Client: Which surface of the target does this minibinder cover? The target is ribosomal protein S6 of the Buchnera aphidicola 30S subunit.

Target sequence: MVLLNMKNYEIVLIFHPGNSNLVSKILEKYVSFIKEQGGLIHRIEDWGRKHLSYPIKKVHKGHYILMNIEVLIDTINNLEKKIRFDENILRNLIISVNKIFKSKSPMALLQDLDKKSLEKK

Starting binder: MDEPGDVTLMMSFRPEDHISSYVVEYHPQDDGLIIVYDADGEEVDAEPYLDELRSLIQQFQAAKKNGEATGEILLGLALTMEALDRDLQAQ

The two are predicted to dock like this:
């Protein structure tokens, strides 16, 4: 059996305020997905309805949920996709609370090229 | 618990009928360098917001180290990236 290499994430979800009574059901879907993938949920905070800095789809408030979870990198990538395309979620923020396993990214290649171009002169 | 390191943010917004997504990287080892990428992995011009993003990320790291609540800091990060997204969409 291979040891699981999990990372800690903080997640903010901002739901439509008209869906406040549905937030628990939608959240349970994501909680179930996390648990099915072997992840851990350390903390969920319900911040309730709060004002948005600007309206989204003519709504001026959102229902804020904060989560602290520990999951594999594949799990967080799949979760992010599910959240991003969930029409009930106006905004999401996911922060890695540890710098541990940054996969190779286009950033490394693009930064090398850009910095060499700038430094040439 | 004193593990300095990069912070990675992944954010998505649904203004109207489209989705904007960003990755924010913070590199404390490089004088707090911040780089913002869009969904295609292209670097975006975040200059008006770099100092604010840096300050909020530093506050987030300090709050985590001290066992303090991070929710208001995370909200501030989300609001700052919303403002950046709005400016980029206006271009």
């Amino acid at each position: 059996m291979v040891l699981l290499n999990m990372k800690n994430y903080e997640i903010v979800l901002i739901f439509h305020p008209g869906n406040s009574n549905l937030v628990s059901k939608i959240l349970e879907k994501y909680v179930s997905f996390i648990k099915e993938q072997g992840g851990l949920i350390h903390r969920i905070e319900d911040w309730g309805r709060k004002h948005l800095s600007y309206p989204i789809k003519k709504v001026h408030k959102g229902h804020y949920i904060l989560m602290n979870i520990e999951v594999l990198i594949d799990t967080i990538n799949n979760l992010e996709k599910k959240i991003r395309f969930d029409e009930n979620i106006l905004r999401n923020l996911i922060i890695s609370v540890n710098k541990i396993f940054k996969s190779k990214s286009p950033m490394a290649l693009l930064q090398d090229l850009d910095k060499k171009s700038l430094e040439k002169k | 618990m004193d593990e300095p390191g990069d912070v990675t943010l992944m954010m998505s917004f649904r203004p109207e009928d489209h989705i904007s997504s960003y990755v924010v990287e913070y590199h404390p080892q490089d004088d707090g360098l911040i780089i913002v990428y869009d969904a295609d992995g292209e670097e975006v011009d975040a200059e008006p917001y770099l100092d604010e993003l840096r300050s909020l990320i530093q506050q987030f790291q300090a709050a985590k180290k001290n066992g303090e609540a991070t929710g208001e800091i995370l909200l501030g990060l989300a609001l700052t990236m919303e403002a950046l997204d709005r400016d980029l969409q206006a271009q």

Consultant: It covers a sheet and its neighbouring loops. The binder's first strand pairs with the target's edge strand around N92 to S96, while its helices lie across the sheet's face. Every structure here is predicted, and every shift in binding is a computational estimate, not a measurement. Each mutant is compared with the baseline, the best design so far.

Client: What does E25D/I35W/K64G do to the starting binder?

Consultant: Binder E25 grazes target K102, I35 has no stable contact, and K64 forms a salt bridge with target E10. The prediction is about level. The pose shifts and none of the new residues holds the target; the cost of losing the bridge cannot be separated from the other changes.

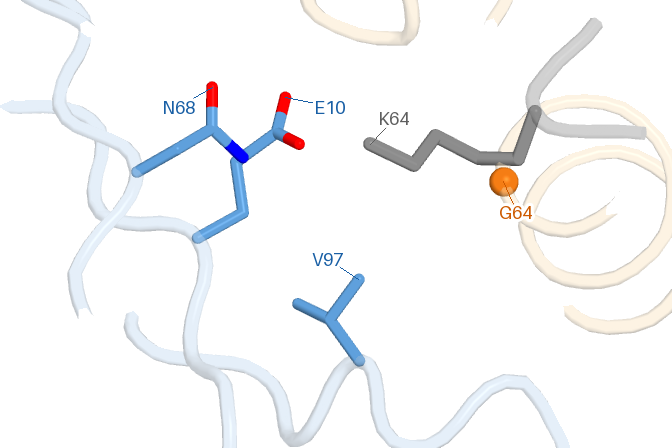
K64G beside target E10, N68 and V97, with the old side chain gray, the new orange and target residues blue. In every panel, a dashed line is a polar contact in that particular model; the discussion ignores those that don't recur across predictions.

Client: And T8M/S12N/E25V?

Consultant: In the first strand, T8 and S12 make backbone bonds to target S96 and N92, with S12 also against R84; E25 skims target K102. Predicted binding hardly moves. In a shifted pose, M8 reaches target I100 and L110, and N12 hydrogen-bonds to E80 and N92. The backbone pairing survives, and may matter more than these additions.

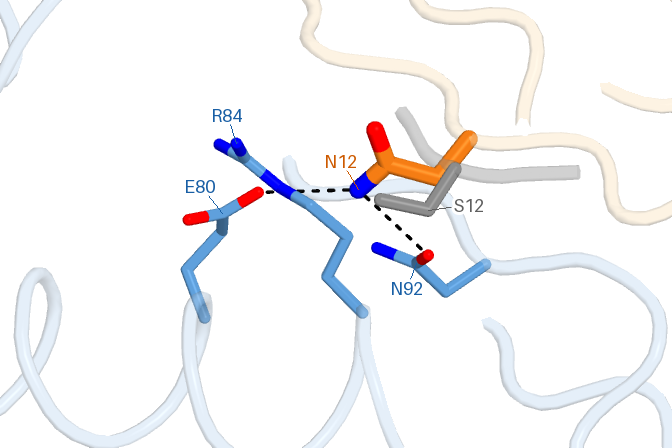
S12N with target E80, R84 and N92.

Client: What about S12H alone?

Consultant: This replaces the same serine beside target R84 and N92, and ties with the baseline. Histidine keeps the backbone bond and hydrogen-bonds to target E80, while binder M10 loses target I94. The position seems to accept several polar side chains.

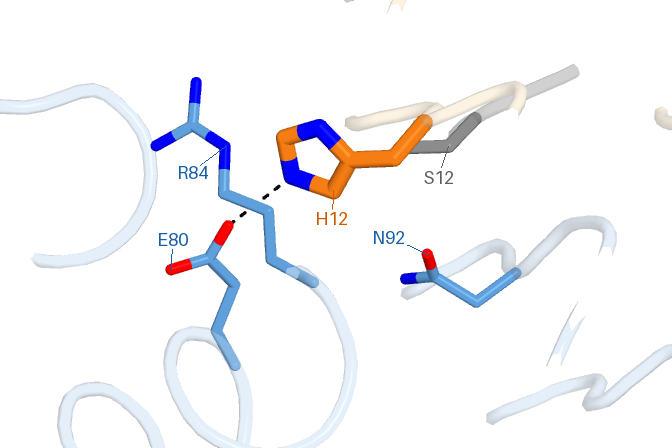
S12H with target E80, R84 and N92.

Client: How does P15Y fare?

Consultant: P15 ends the first strand and has no lasting target contact. The mutant comes out far ahead in the prediction and becomes the baseline. Tyrosine only brushes target R91, but the pose shifts and binder R14 gains hydrogen bonds to target D86 and R91. Proline restricts the backbone, so removing it probably lets the strand end settle better.

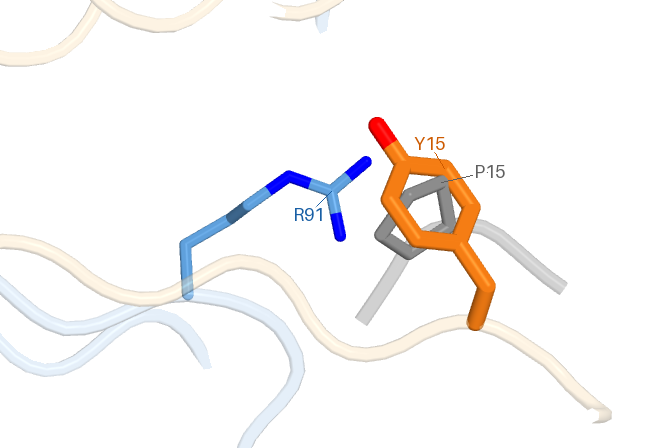
P15Y near target R91, with the old binder laid onto the new pose.

Client: What happens with E82H, in the second helix?

Consultant: E82 hydrogen-bonds to target H60 and forms a salt bridge with R91. This mutant is a poorer predicted binder. Histidine scarcely reaches R91, the pose moves, and binder R14 loses its bond to R91. A mostly neutral ring seems a poor substitute for a negative charge beside that arginine.

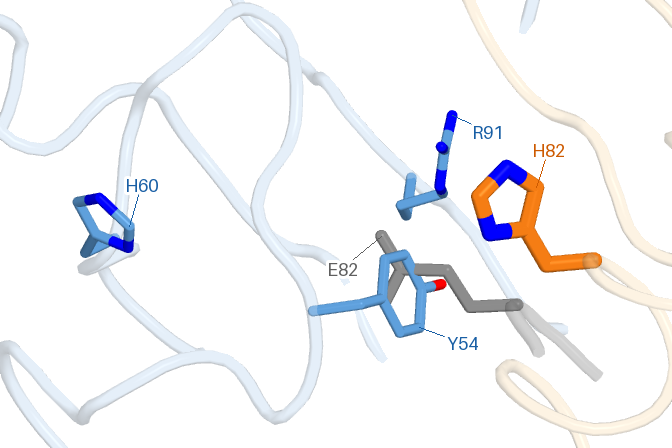
E82H with target Y54, H60 and R91.

Client: And L79D, a turn away?

Consultant: L79 rests against target L52. The mutant is predicted to bind more tightly, so L79D joins the baseline. Aspartate hydrogen-bonds to target S53, while binder M11 and R86 gain contact with target R91 and Y54, respectively. A polar partner apparently suits this loop better than leucine does.

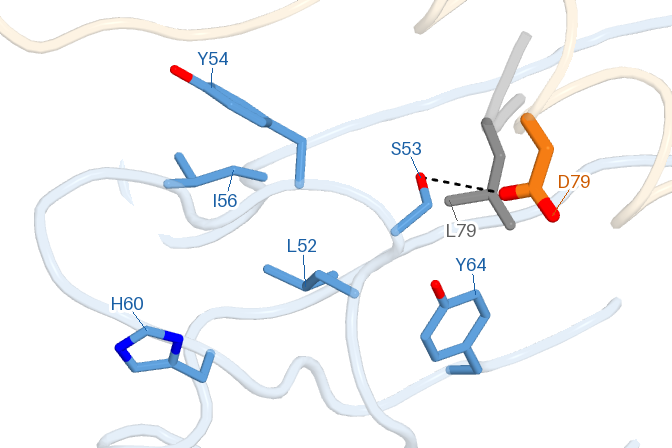
L79D among target L52, S53, Y54, I56, H60 and Y64.

Client: What does M11L do?

Consultant: M11, in the paired strand, lies against target R91 and L93. The prediction is essentially unchanged. Leucine keeps only L93, suggesting that this side chain's contact with R91 is dispensable.

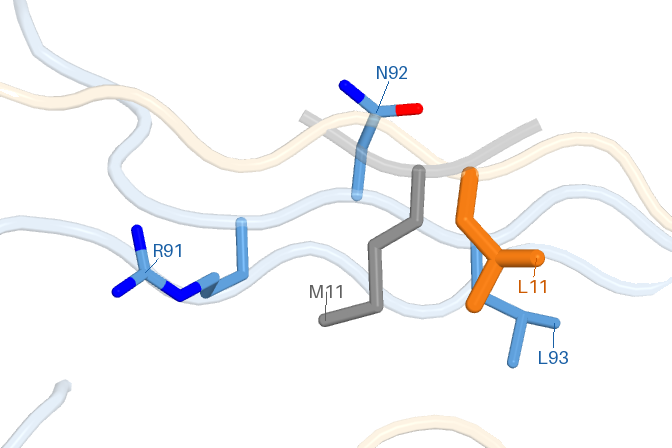
M11L with target R91, N92 and L93.

Client: And M1H?

Consultant: The binder's first residue just grazes target K102. The mutant draws level with the baseline. Histidine finds no steady partner, as might be expected at a loose chain end.

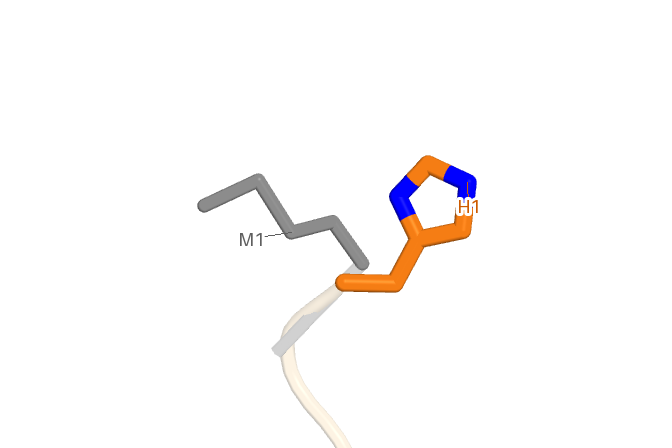
M1H, with the old binder overlaid on the new pose and no target residue close enough to draw.

Client: What about M1S?

Consultant: It replaces the same methionine near target K102, and predicted binding again stays put. Serine makes no lasting contact. Binder M11 and R14 slip off target R91 and F85 at no evident cost.

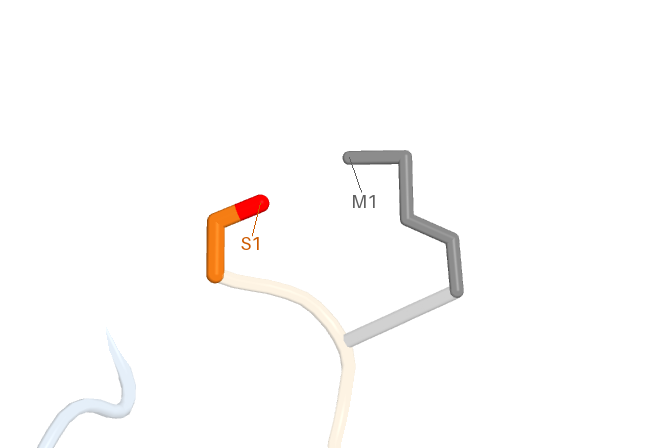
M1S, with the old binder overlaid on the new pose and no target residue within drawing range.

Client: How about M11V?

Consultant: The baseline still has methionine against target R91 and L93. Valine gives a better predicted binder and is carried forward. It touches only L93, and binder E16 gains a salt bridge with target K57. Leucine keeps L93 too, without benefit, so the difference may lie in the preference of beta-branched valine for strands.

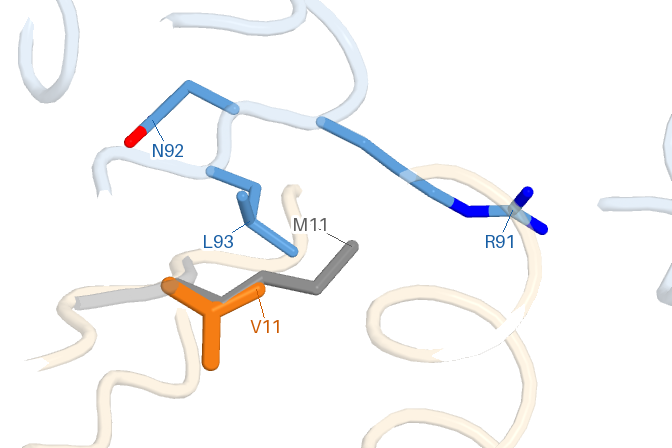
M11V with target R91, N92 and L93.

Client: What does D6L do at the start of that strand?

Consultant: D6 lightly touches target S96, V97 and N98. The mutant comes out neither ahead nor behind. Leucine bonds to N98 through its backbone, which needs no particular side chain.

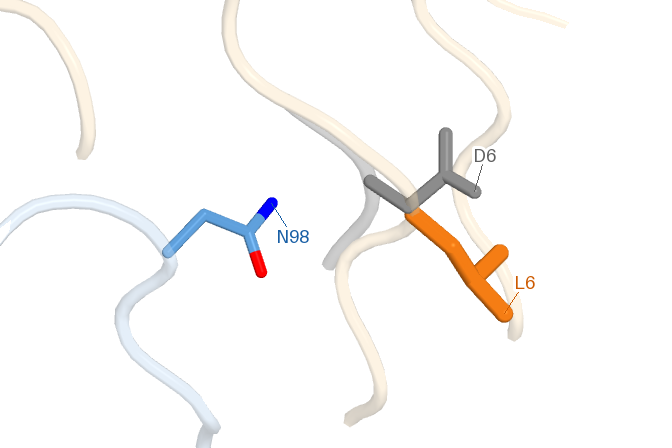
D6L near target N98, with the old binder laid onto the new pose.

Client: And L77S?

Consultant: L77, in the second helix, skims target L93 and I95. The mutant is predicted to bind more weakly. Serine has no stable contact, and despite gains around target E80, R84 and N92, binder L9, E16 and L75 lose target L93, K57 and W47, respectively. The leucine may support the binder's own packing, holding other residues in place.

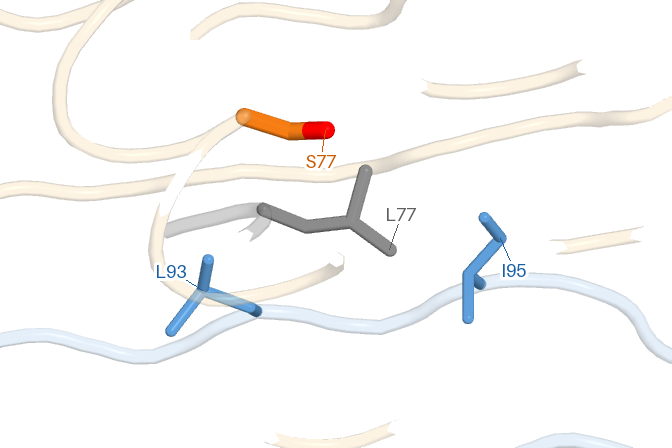
L77S with target L93 and I95.

Client: What comes of L9F?

Consultant: L9 sits against target L93. Predicted binding is much the same. Phenylalanine spans target L93 and I95, and binder L74 also reaches I95, so the larger ring appears to fit without offering an advantage.

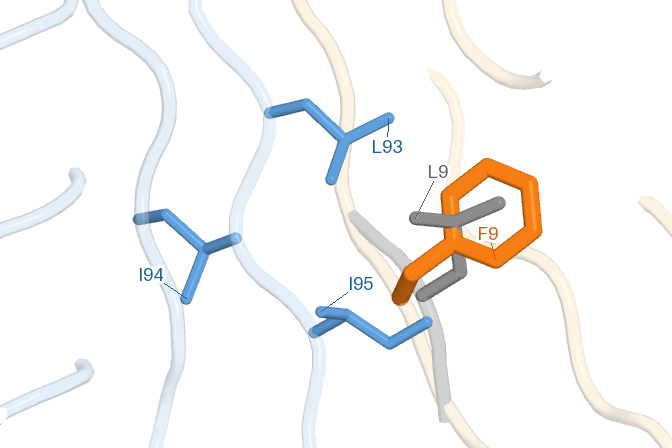
L9F with target L93, I94 and I95.

Client: And S21K, in the second strand?

Consultant: S21 has only a glancing contact with target R84. The result is another tie in the prediction. Lysine forms a salt bridge with target E80 but also lies against the positive R84, so attraction and repulsion may cancel.

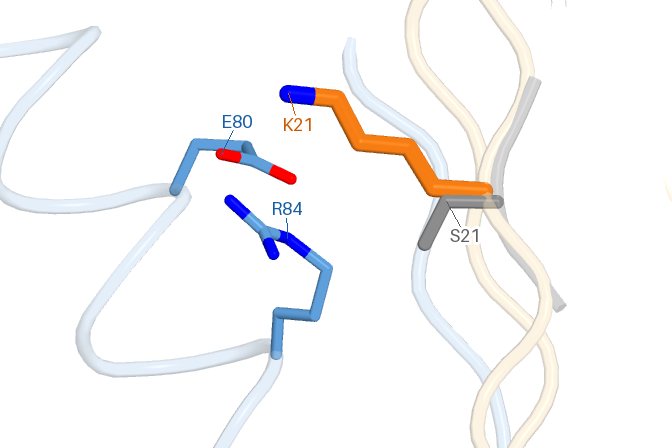
S21K with target E80 and R84.

Client: How does F60W compare?

Consultant: F60, in the first helix, covers target E10, I95 and V97. The prediction shows no real difference. Tryptophan keeps these, touches target S96 and hydrogen-bonds to E10. Phenylalanine probably covers this patch well enough already.

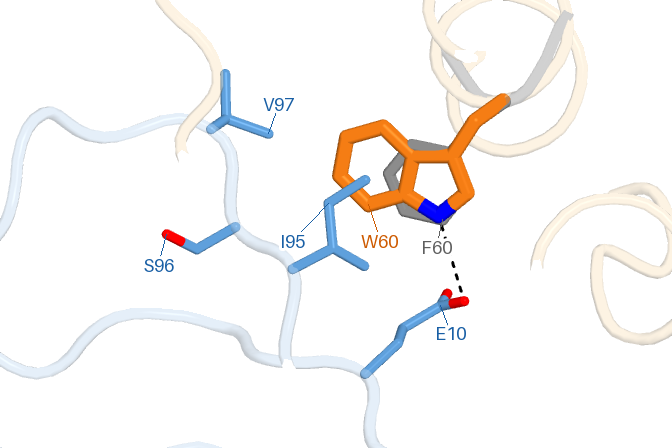
F60W with target E10, I95, S96 and V97, the old binder laid onto the new pose.

Client: What about R86P?

Consultant: R86 leans on target Y54 and hydrogen-bonds to the backbone of P55, though close to the like-charged R91. The mutant falls behind in the prediction. Proline holds neither partner, and binder E16, L75 and E82 also lose contacts. It likely disturbs the second helix as well as removing the reach to the target's loop.

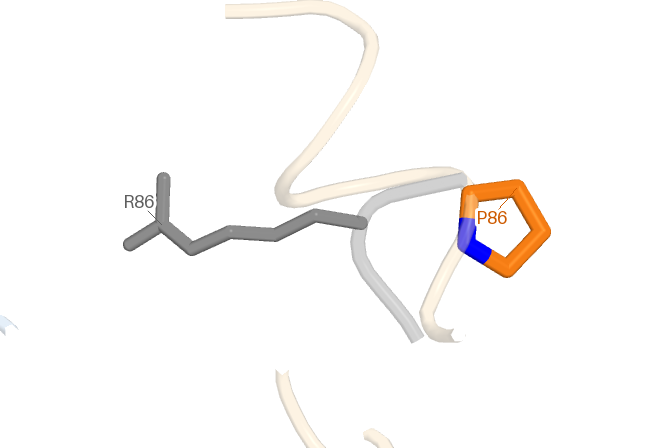
R86P, with the old binder overlaid on the new pose and no target residue near enough to draw.

Client: And L75D?

Consultant: L75 nestles against target V12, W47 and Y64. Predicted binding stays about even. Aspartate merely brushes target S53 and Y64, and some packing is lost elsewhere, while binder K64 gains a hydrogen bond to target N68. The contacts do not explain why this trade is tolerated.

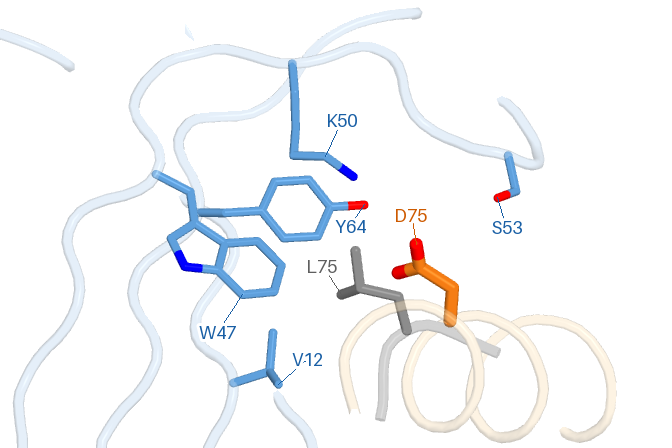
L75D among target V12, W47, K50, S53 and Y64.

Client: What does the combination F60Y/T70V/L75D give?

Consultant: F60 and L75 have the contacts just described, and T70, in a binder loop, hydrogen-bonds to target E10. Together the changes make a poorer predicted binder. Y60 and D75 hydrogen-bond to target E10 and Y64, but V70 hardly meets E10. Losing the threonine hydroxyl is a plausible cause, since L75D alone is tolerated, but F60Y or the combination could be responsible.

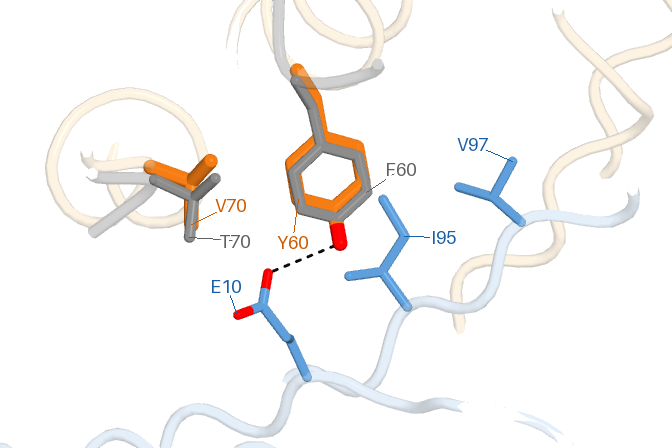
F60Y and T70V with target E10, I95 and V97.

Client: And E16P/I57F/A78M?

Consultant: E16, in a loop, forms a salt bridge with target K57; I57, in the first helix, has no stable contact; and A78, in the second, grazes target L93. The mutant comes out ahead in the prediction and becomes the baseline. P16 rests on K57, F57 brushes target I95, and M78 spreads over target V12, I14, R91, N92 and L93. Binder L74 also gains L93 and I95. Methionine filling space over the sheet is an appealing explanation, though no mutant isolates it.

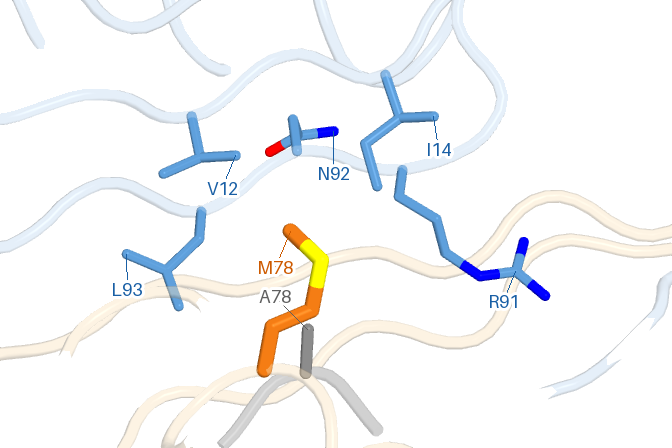
A78M with target V12, I14, R91, N92 and L93.

Client: Which design is best overall?

Consultant: The one carrying M11V/P15Y/E16P/I57F/A78M/L79D. It is predicted to bind far more tightly than the start, and its interface is modelled with confidence.

Final binder: MDEPGDVTLMVSFRYPDHISSYVVEYHPQDDGLIIVYDADGEEVDAEPYLDELRSLFQQFQAAKKNGEATGEILLGLMDTMEALDRDLQAQ

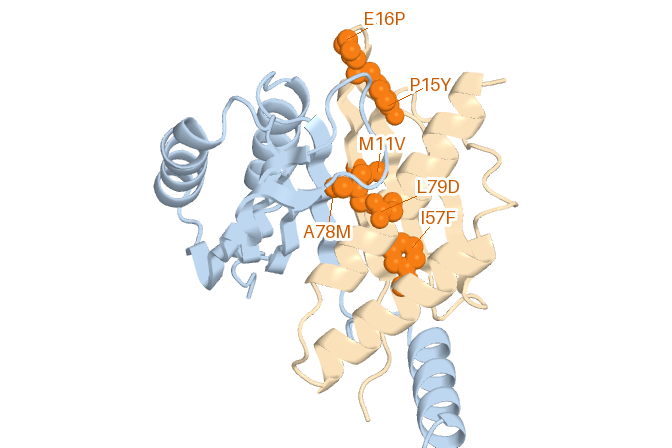
The final complex, with the target pale blue, the binder pale orange and side chains that differ from the start as orange spheres.

Client: So what does this target want from a binder?

Consultant: The predictions favor a strand, binder positions 6 to 14, paired by its backbone along target L90 to N98. It carries hydrophobic side chains at 7, 9 and 11 facing target L93 and I95, with valine preferred at 11. At its end, R14 bonds to the target's backbone, and tyrosine does much better than proline at 15.

Over the sheet, the favored design places hydrophobic F60, L74 and M78, backed by L77, with K64 and T70 meeting target E10. At the rim the predictions favor polar partners: D79 for target S53, E82 for target R91, and R86 for target Y54 and P55.

They argue against proline at binder 15 or 86, serine at 77, histidine at 82 and the F60Y/T70V/L75D combination. Extra contacts at 9, 12, 21 or 60 bring no predicted gain by themselves.